Editing a minibinder against a helix-turn-helix protein

The starting design is an 80-residue minibinder that rests a helix and several strands against a DNA-binding helix-turn-helix protein from Lactobacillales. All structures and binding effects here are computed, and none is measured.

Target sequence: MNLADRIKDLANKHGITIAELERKTGISNGQISKWNVRSPKTENLEKVANYFHVSLDYLIGNTSSNKTADLDDDDVIFTYQGKPLSDEDKALIKRLMNGKD

Starting binder sequence: SNYYTVEIKDKNGNILETELVPENYTFTEILRVVEEKARPYGHLKSKIITIYDPDGKPIAILEIQKVDGKVKVRSIDPPQ

Folding the sequences together gives this model.
């Protein structure tokens, strides 16, 4: 499921339209519908995630229609406690998968 | 004394390592501990990292896979 489609499903469950969501979050009219083909800025994703009380990872995890996303995918933002992972965090995740000995 | 509990698990949920870290550790500091303790398990292509708060409530779940040389991650938020 693509990002804009997932946000539309969330809006429907909360009884609002995408246009209403844009107004309530301060996102420009018509912008969310483009997120199936263009990655939004992190600030705008945070506004939507905060509105629905979900994580950025919840919103982003369905962008590729895959449960798992490549750690190096520039179109995917991974977070911990609402903060994006740093380059050091990503390097550590890669290293822990490679092990030693 | 308040500690987070960090579990390293295999793909089936079997606990490989359990670590206590002070609750004031940053995520980077937690990952450094996990990287060190995961060193014997480099042969495992899937790992699950779960972080629990001092009350035993999960605050982060990371499912990590190595597929075709690429590291893929799914971060699962605990129920809200």
């Amino acid at each position: 499921m693509n990002l804009a489609d997932r946000i539309k499903d969330l809006a429907n469950k909360h009884g609002i339209t995408i246009a209403e969501l844009e107004r309530k979050t301060g996102i420009s009219n018509g912008q969310i519908s483009k997120w199936n083909v263009r990655s939004p800025k992190t600030e705008n994703l945070e506004k939507v995630a905060n509105y629905f009380h979900v994580s950025l990872d919840y919103l982003i995890g369905n962008t590729s229609s895959n449960k798992t996303a490549d750690l190096d995918d520039d179109d995917v933002i991974f977070t911990y406690q609402g903060k994006p992972l740093s380059d050091e965090d990503k390097a550590l995740i890669k290293r822990l998968m490679n092990g030693k000995d | 004394s308040n500690y987070y509990t960090v579990e390293i698990k295999d793909k089936n949920g079997n606990i490989l390592e359990t670590e206590l870290v002070p609750e004031n550790y940053t995520f980077t500091e937690i990952l450094r501990v996990v990287e060190e303790k995961a060193r014997p398990y480099g042969h495992l292509k899937s790992k699950i990292i779960t972080i629990y708060d001092p009350d035993g409530k999960p605050i982060a779940i990371l499912e990590i896979q190595k597929v075709d040389g690429k590291v893929k991650v799914r971060s699962i938020d605990p129920p809200q």

The binder's helix sets Phe27, Leu31 and Glu35 against a largely hydrophobic surface that includes target Tyr80, Leu92 and Leu96. The binder's fifth strand pairs with a target loop through backbone hydrogen bonds from Val71 and Val73. Each candidate is made from the incumbent, the best design so far, and its edits carry forward only if it outperforms that design. Residues belong to the binder unless marked as the target's.

What do you predict p.Phe27Leu with p.Asp77Lys does to complex formation? The pair is predicted to leave it about the same. The smaller Leu27 keeps target Tyr80 but loses target Leu85, while Lys77 reaches target Ser64 from a position that had no steady partner.

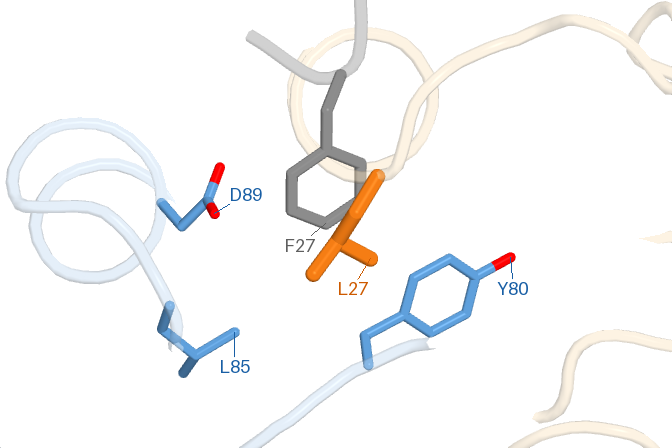
The p.Phe27Leu edit beside target Tyr80, Leu85 and Asp89, with the old side chain gray, the new one orange and target residues blue. In every panel, a dashed line is a polar contact in that particular model; the description keeps to bonds found in a majority of the models.

Do p.Tyr4Leu, p.Phe27Leu, p.Arg32Lys and p.Glu35Ser together reduce affinity? No, predicted affinity seems steady. Lys32 preserves the positive charge and the salt bridge to target Glu88, and position 4 has no steady contact either way. Leu27 gives up target Leu85 and Ser35 gives up target Leu92, apparently tolerable losses.

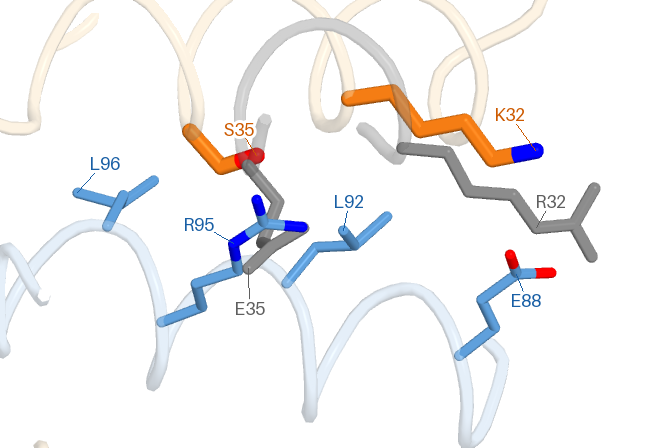
The p.Glu35Ser and p.Arg32Lys edits with target Glu88, Leu92, Arg95 and Leu96.

In the model, do p.Gly42Leu and p.Lys72Leu tighten or loosen the complex? They tighten it, and this candidate becomes the incumbent. In a binder loop, Leu42 rests on target Gly99, which glycine only grazed. Leu72 keeps lysine's contacts with target Thr68, Ala69 and Asp70, while Ala38 eases off target Leu96. Added nonpolar surface may help, but neither edit is tested alone.

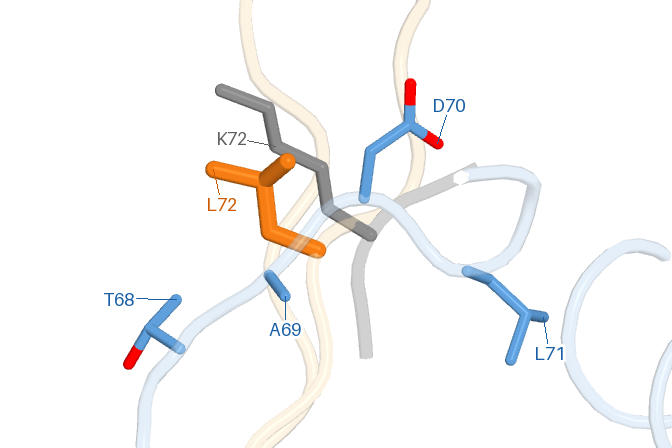
The p.Lys72Leu edit beside target Thr68, Ala69, Asp70 and Leu71.

Does p.Leu44Phe represent an improvement in binding? No, predicted binding is neither better nor worse. Both side chains merely brush target Met97 from a binder loop, so the ring seems to find little to grip.

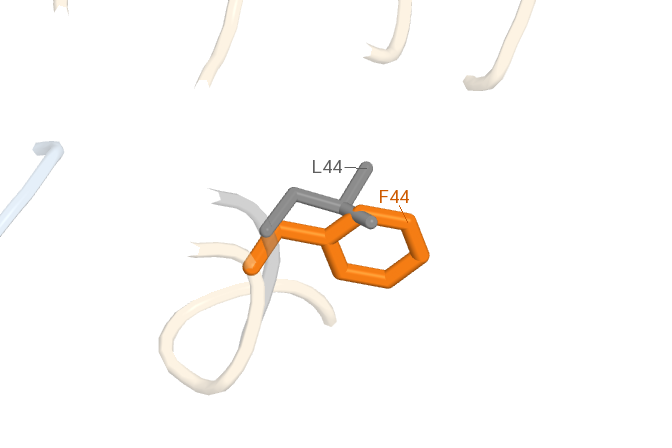
The p.Leu44Phe edit, with no target residue near enough to draw.

If built, would a candidate with p.Glu35Leu, p.Ala38Ser, p.Val73Ala and p.Arg74Val beat the incumbent? Probably not; it is predicted to fall short. Ala73 retains its backbone bond but no longer reaches target Leu71, and Val74 loses arginine's hydrogen bond to target Asn66. On the helix, Leu35 loses target Leu92, while position 38 stays marginal. A looser fifth strand is one plausible cause.

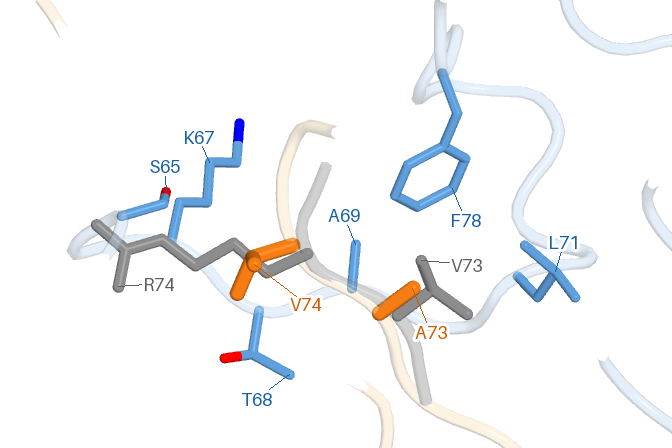
The p.Arg74Val and p.Val73Ala edits near target Ser65, Thr68, Leu71 and Phe78, with the old binder overlaid on the new pose.

Would p.Ile64Leu hurt how the binder sticks? No, no real effect is expected. This fourth-strand position loses target Leu96 but still covers target Ile93 and Met97 with a similarly sized hydrophobic group.

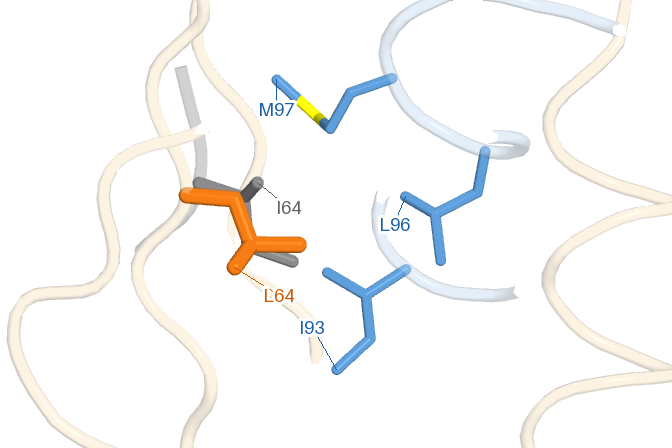
The p.Ile64Leu edit with target Ile93, Leu96 and Met97.

What do you predict p.Leu31Lys with p.Glu35Gln does to complex formation? It is predicted to be strongly disfavoured. Lys31 gains a salt bridge to target Asp89 but loses target Ile93, and Gln35 hydrogen-bonds to target Arg95 but loses target Leu96. Phe27 also comes off target Tyr80 and Leu85. Burying a charge at position 31 probably costs more than the salt bridge repays, though that edit is not isolated.

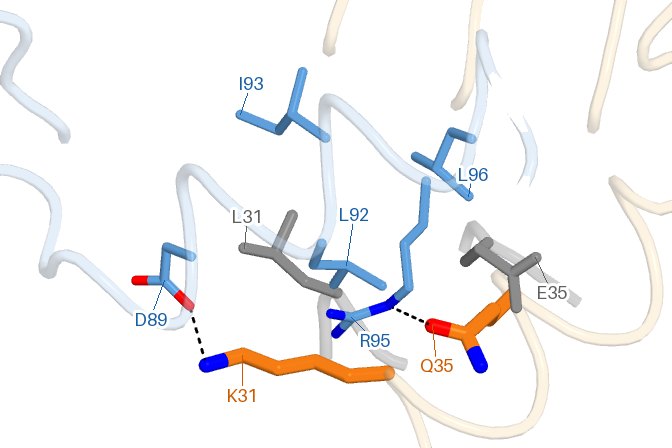
The p.Glu35Gln and p.Leu31Lys edits with target Asp89, Leu92, Ile93, Arg95 and Leu96.

Does p.Arg74Lys reduce affinity? No, computed affinity holds steady. Lysine, also long and positive, still lies along target Asn66, Lys67 and Thr68. Arginine's hydrogen bond to the target backbone disappears, which suggests it is dispensable.

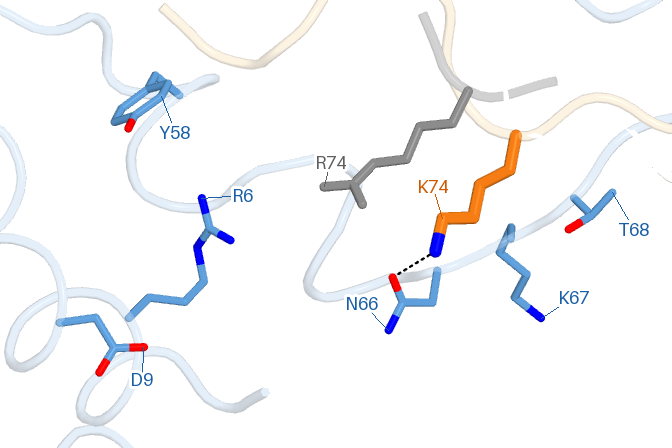
The p.Arg74Lys edit near target Asn66, Lys67 and Thr68.

Does p.Glu35Val tighten or loosen the complex? Neither; the modelled complex is about as tight as before. Valine touches target Leu92, Arg95 and Leu96 as glutamate does, so a negative charge seems unnecessary here.

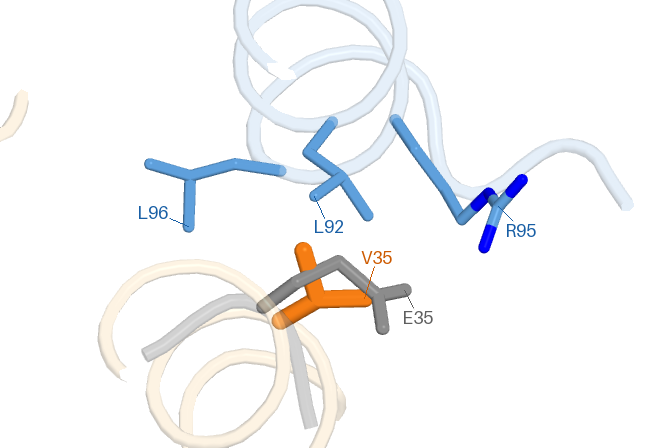
The p.Glu35Val edit with target Leu92, Arg95 and Leu96.

Is p.Glu35Trp with p.Ile59Ser an improvement in binding? No, the prediction is a regression. Bulky Trp35 trades target Leu92 for target Gly99, and Ile64 loses target Leu96. On the fourth strand, Ser59 only skims the target, as isoleucine did. The large ring may fit poorly, or serine may support the strand less well.

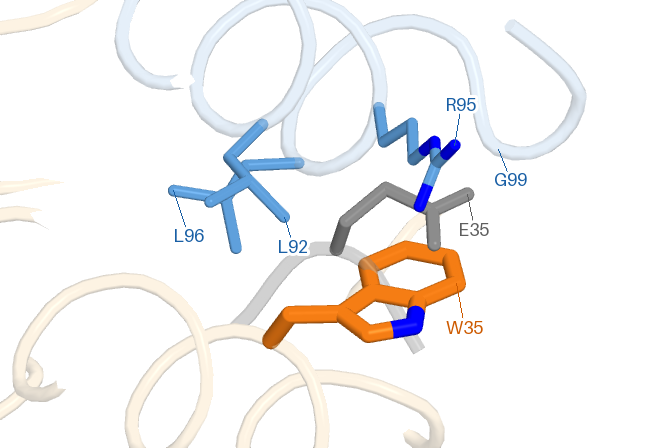
The p.Glu35Trp edit with target Leu92, Arg95, Leu96 and Gly99.

If built, would the p.Asp77Asn candidate beat the incumbent? Most likely yes, according to the model, and it becomes the incumbent. Aspartate had no steady contact at this end of the fifth strand, whereas asparagine hydrogen-bonds to the backbone of target Thr79. Its amide can donate a hydrogen bond, which a carboxylate cannot, and that may explain the gain.

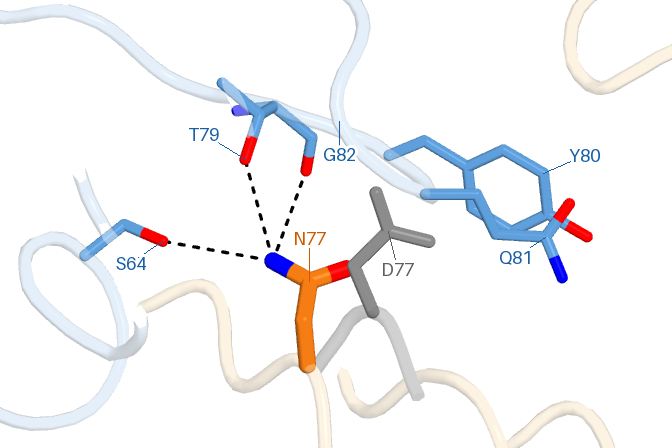
The p.Asp77Asn edit near target Ser64, Thr79, Tyr80 and Gln81.

Would p.Glu19Ala, p.Ile64Leu, p.Ser75Ile and p.Pro78Tyr together hurt how the binder sticks? No, they are predicted to help, and all four join the incumbent. Ile75 exchanges serine's hydrogen bond to target Thr79 for hydrophobic contact with target Phe78 and Leu85. Tyr78, replacing a proline without steady contacts, makes a backbone hydrogen bond to target Gln81, as Ile59 now does too. Position 19 stays off the interface and position 64 keeps its partners, so positions 75 and 78 are the likelier contributors, though neither is isolated.

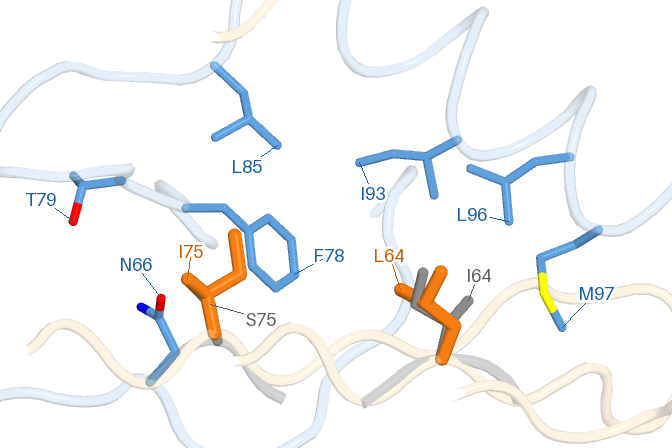
The p.Ser75Ile and p.Ile64Leu edits near target Phe78, Leu85, Ile93 and Met97, with the old binder overlaid on the new pose.

What do you predict p.Ile75Val with p.Asn77Ile does to complex formation? It is predicted to be disfavoured. The shorter Val75 loses target Phe78 and Leu85, and nonpolar Ile77 cannot reproduce asparagine's bonds to the backbone of target Thr79 and Gln81. Ile59 also disengages. Both edits remove contacts, so either could be responsible.

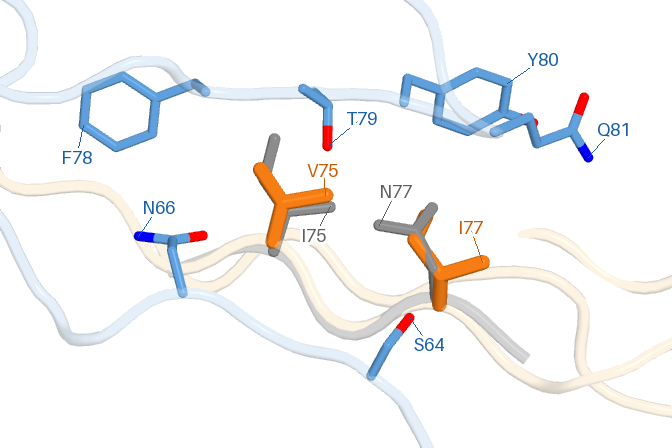
The p.Asn77Ile and p.Ile75Val edits near target Phe78, Thr79, Tyr80 and Gln81, with the old binder overlaid on the new pose.

Does p.Glu63Lys reduce affinity? No, modelled affinity seems steady. Neither residue makes lasting target contact from this fourth-strand site, which probably explains why reversing the charge matters so little.

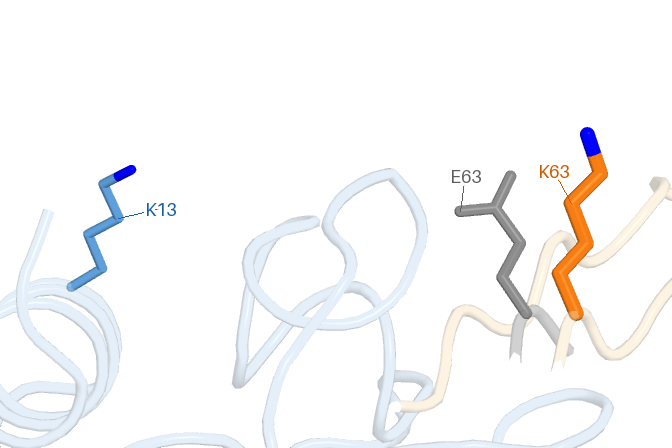
The p.Glu63Lys edit with target Lys13.

Does p.Tyr78Ile tighten or loosen the modelled complex? Neither; it is about as tight. Ile78 only grazes target Gln81, and the backbone bond to it is gone. Neither that bond nor the aromatic ring appears essential.

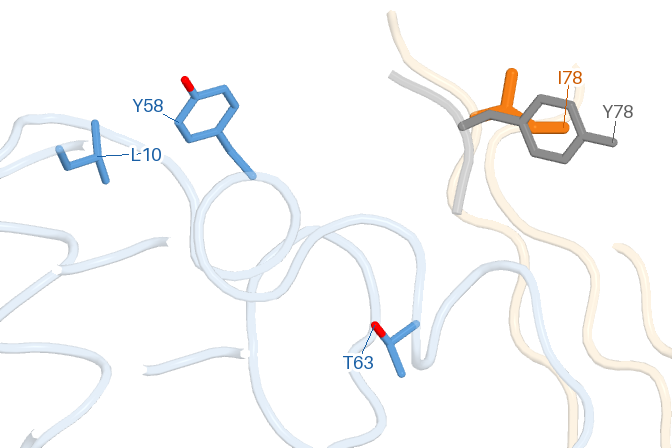
The p.Tyr78Ile edit with target Leu10, Tyr58 and Thr63.

Do p.Glu35Ile, p.Lys57Tyr, p.Arg74Gln and p.Ile75Tyr together improve binding? No, a large regression is predicted. Tyr75 contacts target Thr79 in place of target Phe78 and Leu85, perhaps because its ring does not fit where isoleucine sat. Gln74 barely reaches the target loop that arginine lay against, and Ile35 loses target Leu96 and a salt bridge to target Arg95. Position 57, in a loop, has no steady contact either way. Several losses may add up.

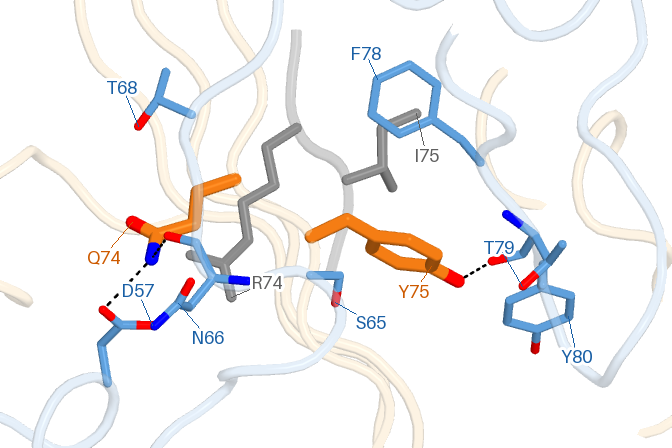
The p.Ile75Tyr and p.Arg74Gln edits near target Asn66, Thr68, Phe78 and Thr79.

If built, would a candidate with p.Arg32Lys, p.Lys47Leu, p.Leu72Lys and p.Asn77Asp beat the incumbent? Probably not; it is expected to bind less well. Lys32 keeps its salt bridge, but Leu47, on the third strand, loses a hydrogen bond to the backbone of target Leu96, and Lys72 loosens from target Thr68 and Asp70. Asp77 still hydrogen-bonds around target Thr79 and Gln81, so its contacts show no obvious penalty. Undoing two previously adopted edits may nevertheless contribute.

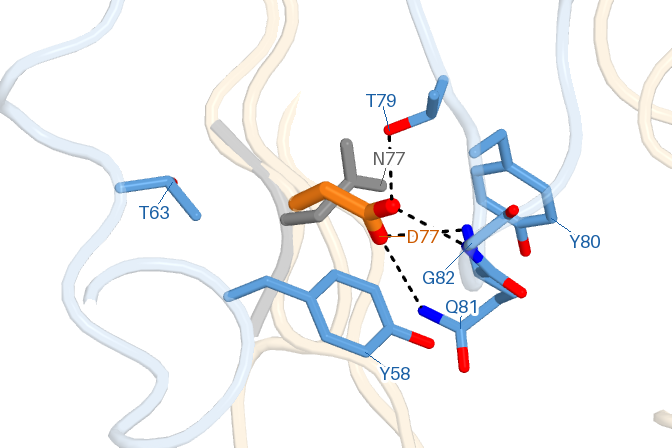
The p.Asn77Asp edit near target Thr79, Tyr80, Gln81 and Gly82, with the old binder overlaid on the new pose.

Which design is best overall? It carries p.Glu19Ala, p.Gly42Leu, p.Ile64Leu, p.Lys72Leu, p.Ser75Ile, p.Asp77Asn and p.Pro78Tyr. It is predicted to bind far better than the starting design, and its interface is modelled with confidence.

Final binder sequence: SNYYTVEIKDKNGNILETALVPENYTFTEILRVVEEKARPYLHLKSKIITIYDPDGKPIAILELQKVDGKVLVRIINYPQ

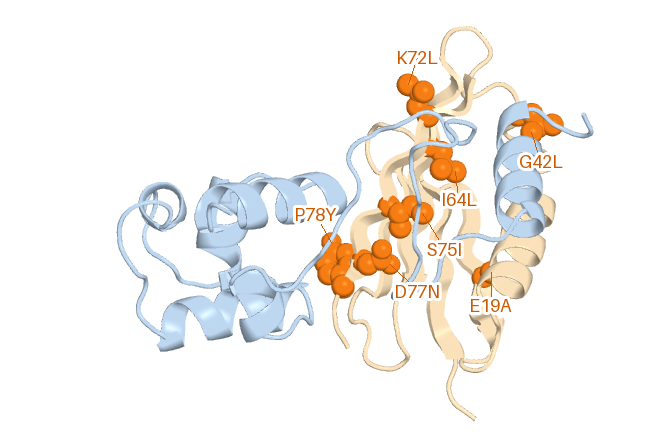
The final complex, with the target pale blue, the binder pale orange and side chains that differ from the start as orange spheres.

What does this target want from a binder? The predictions favour hydrophobic cover for the target helix around Leu92 and Ile93, supplied by binder Leu31 and by leucine or isoleucine at 64. Phenylalanine or leucine at 27 meets target Tyr80, and arginine or lysine at 32 pairs with target Glu88. Along the fifth strand, they favour intact backbone pairing, with Val73 against target Leu71 and Phe78, Ile75 reaching target Phe78 and Leu85, and a neutral hydrogen-bond donor, Asn77, facing the target backbone. Leucines at 42 and 72 are favoured as a pair, while positions 35, 44, 63, 74 and 78 each tolerate some change. Judging from combined edits, the predictions argue against a charge at 31, a very bulky ring at 35, a smaller residue at 73, a shorter or aromatic one at 75, and a nonpolar one at 77, where aspartate also trails asparagine in a direct comparison.